# Mutating a nanobody against a Bacillaceae adenylate kinase family enzyme

The starting design was a nanobody (VHH) set against the helices and loops of an adenylate kinase family enzyme from Bacillaceae.

Target sequence: MKKIIIVGSGGAGKSTLAQQLGDKLHIPVHHLDSYFWKPNWVSISREELVDIQLGLMQQDSWIVDGNYSGTLDLRLKQADTVIFLNYPTWRCLYGIVKRRIQYHNKTRPDMGEGCTEKLDMEFFKWVARFQKDKAPKLKRKIKAASHINYIELNSPKQTHNFLQHV

Starting design: QVQLAESGGGLVQPGGSLRLSCSASGGDFDIDFMGWYRQAPGKQRELVASISFEGGGPTNYADSVKGRFTISRDNVEKRVYLEMNNLKPEDTAVYYCNAITDKGEYWGQGTQVTVSS

Here is the predicted structure of the unmutated complex.
């Protein structure tokens, strides 16, 4: 596998897996979130995100981390492998809550009461509903691409075993 | 065909509140973003707020509405909301819903918001 897509819910560790896999396989890693957000939290356009992805995928090997289902078909055409981190919702929510608690151990909750708290609520709702709202369609899109090696990882133990044997 | 339907506009006094709603319908499609734009008479359409339906990251707000307006989403209903608080006469405009999808970019017909005593 040389052209790899990694998808899954927030809090599942997609970016960590992408980096670990890239290090082991010696394949460049691209996190779509890092391209998507310009300074001052301004998002890029759909056309810009498409152009970035097309440029990245001209390389002989790549790992692209991120859902961005509105442009997923572009990646599916070029990929040889899709890895779906499909952990139970409670693990994803626990991971997010744990990181939030660690961040706020030194800071009052009022630091996030403005826009940040409302962003956190929308993100948590997105994660809480991922299995119901997003996962079924994501699986259908991936499985319709008959040329793709589909790897689904349902637990941290499965992910660890996968990394040991690549 | 994706279609957007806005609701919730109206007449309100300065300092008042309104909640706009927009729903996206029209078959099987994926939304990347939804948001609200506004156009006052004689002015260009401007971004008010936007929210991602995919990935992480914050909502985006125009400087003129930060702290007063709040955008939120409902992924199941394919809806976006705009809570508008502490409304000012300068907020008077037609508010348009926008959606960026895998099928293209779409716009609603607009809903009038008027802030006047």
């Amino acid at each position: 596998m040389k052209k790899i897509i990694i998808v899954g819910s927030g809090g599942a560790g997609k970016s960590t897996l992408a980096q670990q896999l890239g290090d082991k396989l010696h394949i460049p890693v691209h996190h779509l979130d890092s391209y998507f957000w310009k300074p001052n939290w301004v998002s890029i356009s759909r056309e810009e995100l498409v152009d970035i992805q097309l440029g990245l995928m001209q390389q002989d090997s790549w790992i692209v981390d991120g859902n961005y289902s509105g442009t997923l078909d572009l990646r599916l055409k070029q990929a040889d492998t899709v890895i779906f981190l499909n952990y139970p919702t409670w693990r994803c929510l626990y991971g997010i809550v744990k990181r939030r608690i660690q961040y706020h151990n030194k800071t009052r909750p009022d630091m996030g009461e403005g826009c940040t708290e409302k962003l956190d609520m929308e993100f948590f709702k997105w994660v809480a509903r991922f299995q119901k709202d997003k996962a079924p369609k994501l699986k259908r899109k991936i499985k319709a691409a008959s040329h793709i090696n589909y790897i689904e990882l349902n637990s941290p133990k499965q992910t660890h075993n996968f990394l040991q044997h690549v | 065909q994706v279609q957007l339907a806005e609701s919730g506009g109206g007449l309100v006094q300065p300092g008042g509140s309104l909640r706009l709603s927009c729903s996206a319908s029209g078959g099987d499609f994926d939304i990347d973003f939804m948001g609200w734009y506004r156009q006052a008479p004689g002015k260009q359409r401007e971004l008010v707020a936007s929210i991602s339906f995919e990935g992480g990251g914050p909502t985006n707000y125009a400087d003129s509405v930060k702290g007063r307006f709040t955008i939120s989403r409902d992924n199941v209903e394919k809806r976006v909301y705009l809570e508008m608080n502490n409304l000012k006469p300068e907020d008077t405009a037609v508010y348009y819903c926008n959606a960026i999808t895998d099928k293209g970019e779409y716009w609603g017909q607009g809903t009038q918001v008027t802030v006047s005593s």

Numbering is sequential along each chain. The binder's acidic D28 and D30 (CDR1), E54 (CDR2) and D102 (CDR3) formed salt bridges with a helical patch of target lysines, K134, K137 and K141. Binder F33 lay against target F36, and binder I100 against target R46.

All structures and outcomes here were computed, and none was tested experimentally. Each design was compared with the best so far, called the parent sequence.

## F33I

Binder F33, in CDR1, rested against target F36. With isoleucine, predicted binding was essentially unchanged. I33 only grazed target W37 and S43, suggesting that the ring contributed little in this pose.

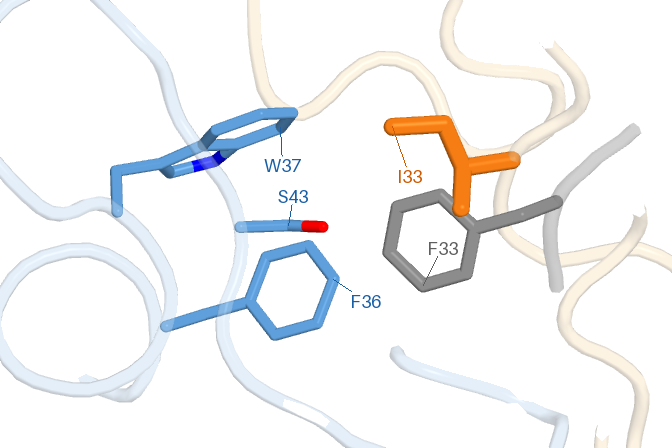
F33I near target F36, W37 and S43, with the old side chain gray, the new one orange and target residues blue. Throughout, dashed lines are the polar contacts of just the one model drawn; only those that persist from model to model count as bonds in the text.

## D30E

Binder D30 touched target S69 and formed salt bridges with K137 and K141. The design scored level with the parent sequence. E30 paired with target K134 and K137, so the lysine patch apparently accommodated either length of acid.

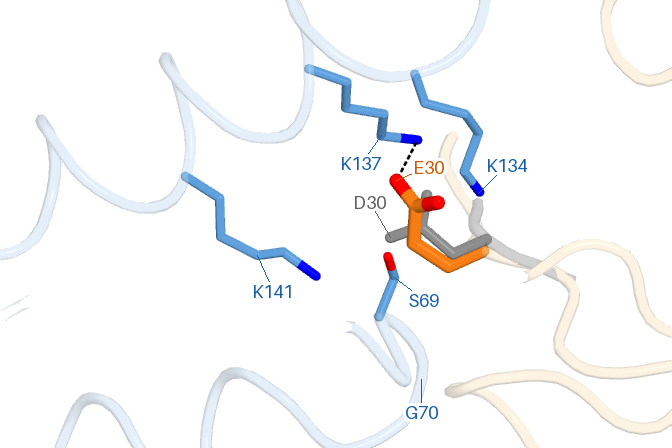
D30E beside target S69, K134, K137 and K141.

## D32Y

Binder D32, in CDR1, hydrogen-bonded to the backbone of target G70. Tyrosine reduced predicted binding. The complex could not be modelled reliably, but a bulky ring may fit poorly against this target loop.

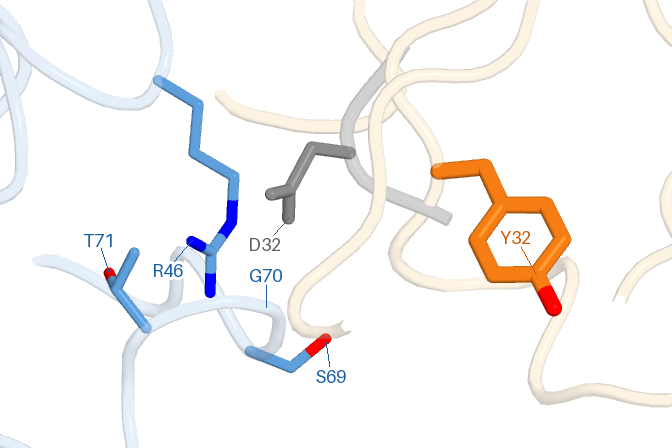
D32Y laid onto the earlier design's pose, near target R46, S69, G70 and T71.

## D102Y

Binder D102 touched target G70 and paired with K141. The design scored below the parent sequence. No dependable pose emerged, leaving the loss of the charge pair as a plausible but unconfirmed cause.

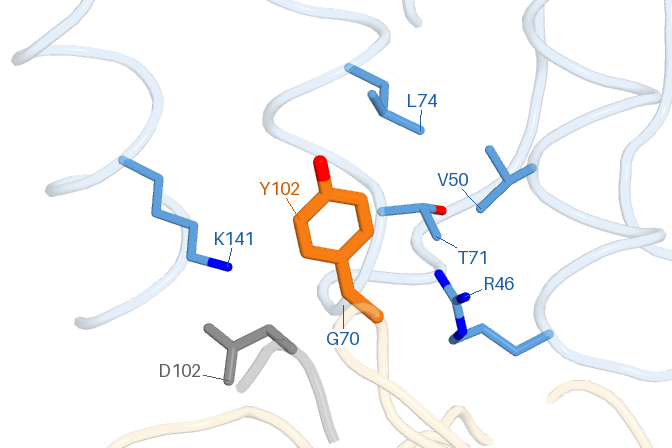
D102Y with target R46, G70, T71 and K141.

## D30N+F33Q

Binder D30 paired with target K137 and K141, while binder F33 met target F36. Replacing both with amides reduced predicted binding and left the binder's placement uncertain. Losing the charge, the ring or both could have been responsible.

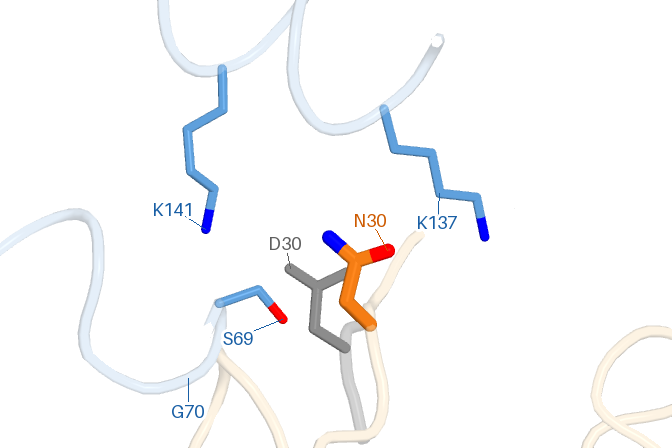
D30N near target S69, G70, K137 and K141.

## F29Y

Binder F29, in CDR1, hydrogen-bonded through its backbone to target K137. Predicted binding held steady with tyrosine. Y29 merely brushed that lysine, and binder R73 lost its salt bridge to target E122, perhaps offset by new contacts elsewhere.

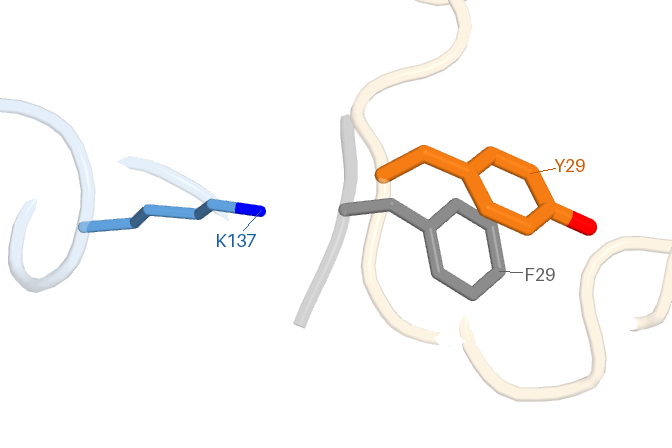
F29Y beside target K137.

## F53R

The backbone of binder F53, in CDR2, hydrogen-bonded to target W126 and K134. The arginine design scored about the same as the parent sequence. R53 kept the bond to target W126, plausibly because a backbone interaction need not depend on the side chain.

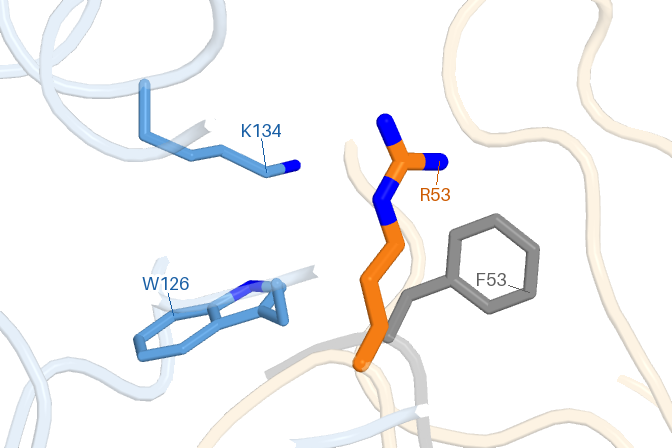
F53R with target W126 and K134.

## D32H+F53W

Binder D32 bonded to target G70, and binder F53 to target W126 and K134. The design scored below the parent sequence and had no trustworthy pose. As with D32Y, a ring at position 32 may have been unwelcome, although neither mutation was tested alone.

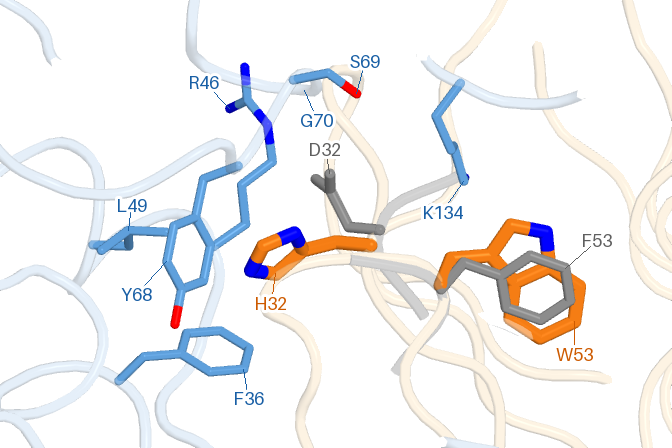
D32H+F53W among target F36, Y68, S69, G70 and K134.

## S50F

Binder S50, in CDR2, had no consistent contact with the target. Phenylalanine improved predicted binding greatly, and this design replaced the starting design as the parent sequence.

F50 nestled against target W37, W41 and I44, probably burying a hydrophobic loop surface that serine could not cover. The pose also shifted, bringing binder D32 against target Y68 and binder F33 against target L49, while binder I51 left target E122.

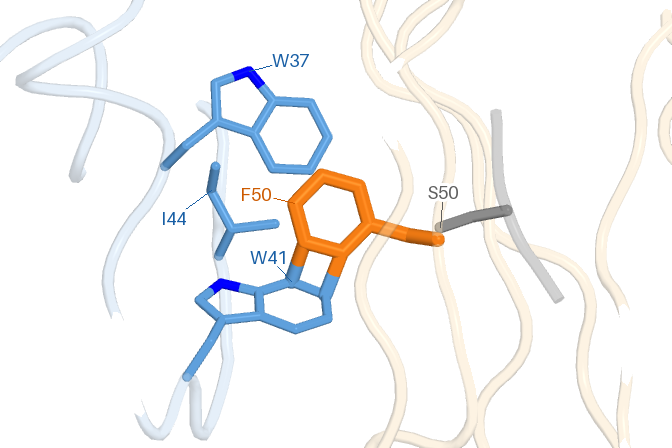
S50F with target W37, W41 and I44.

## D28W

Binder D28 formed a salt bridge with target K137. Tryptophan left predicted binding about the same. W28 lay against that lysine, so nonpolar contact may have compensated for the lost charge pair.

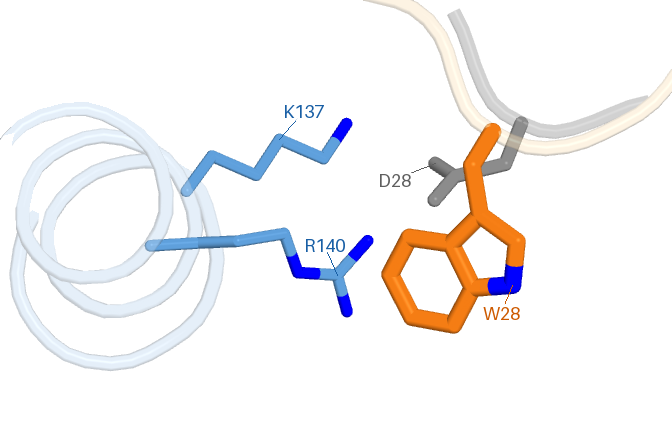
D28W beside target K137 and R140.

## G56F

Binder G56, in CDR2, only skimmed target F123. The design scored on a par with the parent sequence. F56 reached target M111, C115, T116, E117 and F123, but binder D74 came close to target E122. Repulsion between these acids may have cancelled any gain.

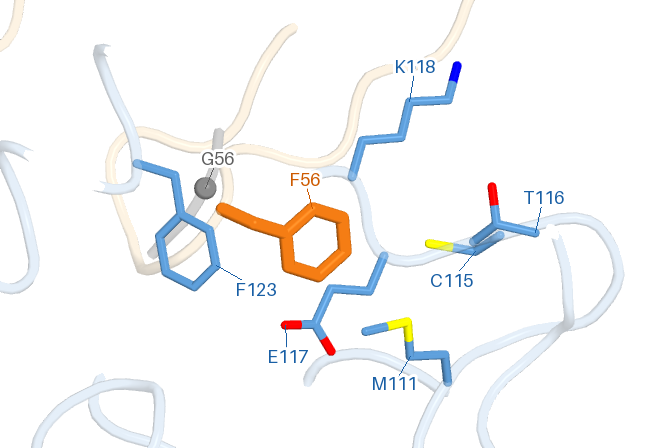
G56F among target M111, C115, T116, E117 and F123.

## F53Y

Binder F53 now made its backbone hydrogen bond to target W126 alone. Predicted binding was unchanged with tyrosine. The bond persisted, as it had with arginine, again suggesting that the side chain mattered little.

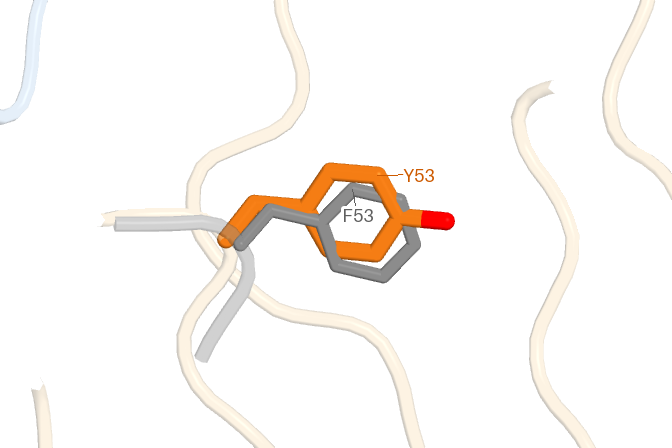
F53Y, with no target residue close enough to be drawn.

## P58K+E105D

Binder P58, in CDR2, touched target W37. Binder E105, in CDR3, touched target S45 and hydrogen-bonded to the backbone of R46. The design scored above the parent sequence, and both mutations were carried forward alongside S50F.

The new residues kept those contacts, and D105 also lay against target R46. The shorter acid may have fitted more snugly, but the gain cannot be assigned to either mutation alone.

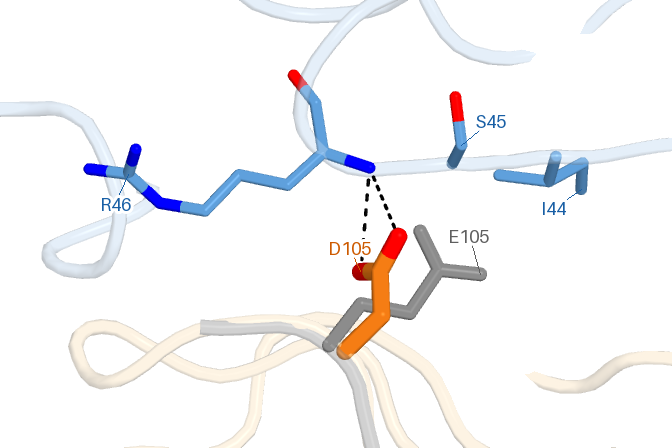
E105D beside target I44, S45 and R46.

## I100A

Binder I100, in CDR3, lay along target I44, S45 and R46. Alanine reduced predicted binding. A100 scarcely reached target R46, and binder D105 lost its hydrogen bond to that residue's backbone. Isoleucine's bulk probably both covered this stretch and supported the neighboring bond.

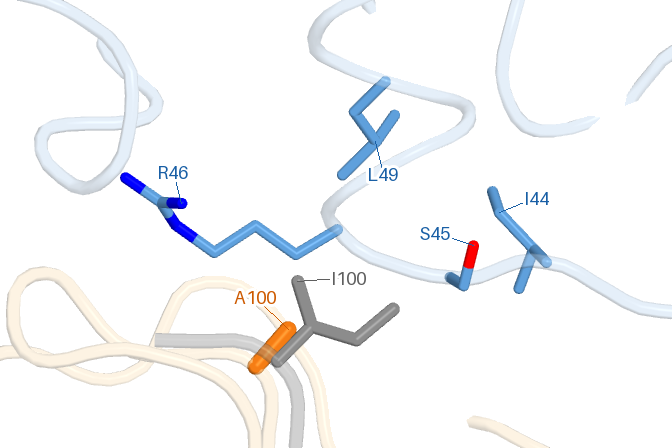
I100A with target I44, S45, R46 and L49.

## S52G

Binder S52, in CDR2, made only glancing contact with target W37 and Y68. Glycine improved predicted binding and joined the parent sequence.

G52 itself just brushed target W37. However, binder E54 gained contacts with target N67 and W126, and binder K58 formed a salt bridge with target D33. Removing the side chain may have given the loop room or flexibility to settle.

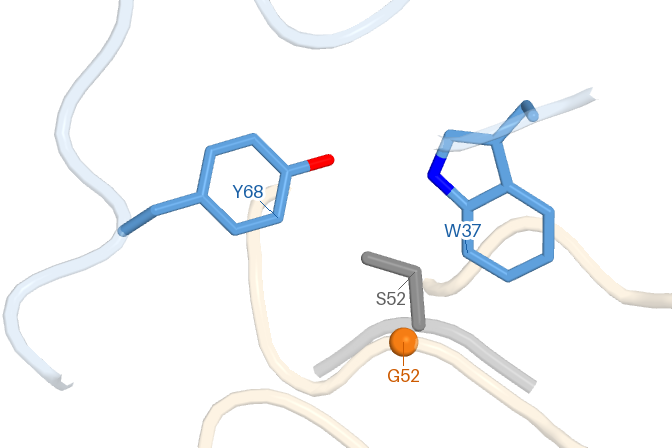
S52G near target W37 and Y68.

## F50L

Binder F50 sat against target W37, W41 and I44. The leucine design scored level with the parent sequence, so phenylalanine stayed. L50 lost target W41 but kept W37 and I44, suggesting that a sizeable hydrophobic side chain sufficed without a ring.

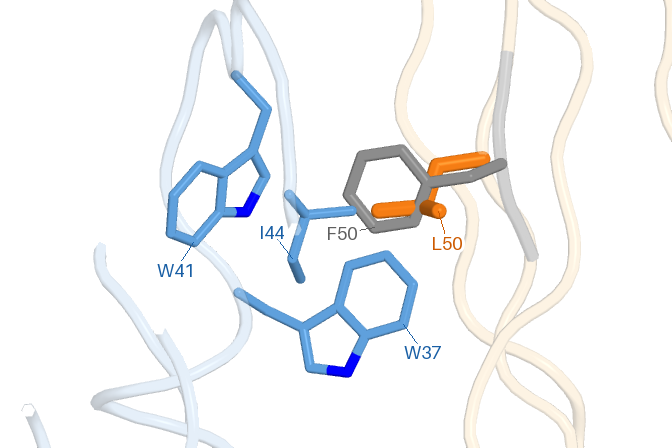
F50L with target W37, W41 and I44.

## F33L

Binder F33 was by now surrounded by target F36, W37, I44, L49 and Y68. Predicted binding was reduced with leucine. L33 retained only target W37 and I44, and binder D30 lost its salt bridge to target K141.

Leucine probably underfilled the pocket. The earlier neutral F33I result fits this reading, since it preceded the pose shift, when the ring touched only target F36.

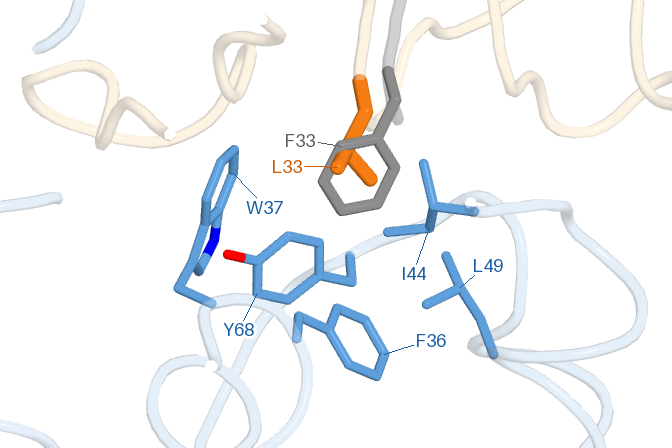
F33L among target F36, W37, I44, L49 and Y68.

## The resulting design and what the target favors

The best design carried S50F+S52G+P58K+E105D. It scored far above the starting design, and its interface was predicted with confidence.

Final sequence: QVQLAESGGGLVQPGGSLRLSCSASGGDFDIDFMGWYRQAPGKQRELVAFIGFEGGGKTNYADSVKGRFTISRDNVEKRVYLEMNNLKPEDTAVYYCNAITDKGDYWGQGTQVTVSS

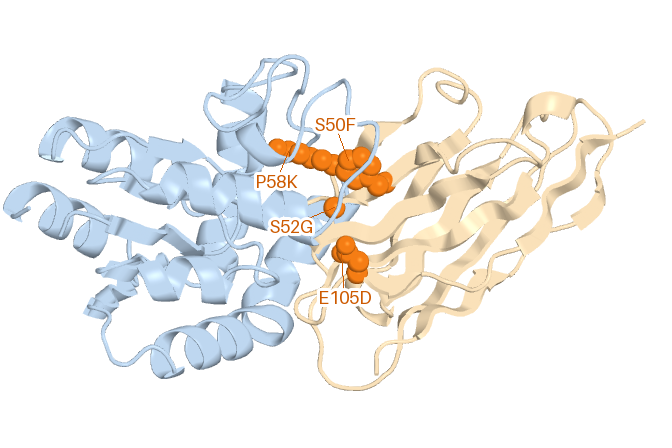
The whole final complex, with the target pale blue, the binder pale orange and side chains that differ from the start as orange spheres.

The predictions favored a hydrophobic center over the target's aromatic-rich surface. This meant phenylalanine or leucine at binder position 50 against target W37 and I44, phenylalanine at 33 reaching target F36, L49 and Y68, and isoleucine at 100 along target I44 to R46. They also favored glycine at 52, and the binder's K58 and D105 taken together.

Around that center, the favored design kept acids at binder positions 30 and 102 facing the target lysines, with binder D32 and E54 hydrogen-bonding to the target loop from N67 to G70. Binder positions 28, 29, 53 and 56 tolerated the single mutations tried, without gain. The predictions argued against tyrosine at 32 or 102, against the pairs D30N+F33Q and D32H+F53W, and against shrinking binder F33 or I100 once they were closely packed.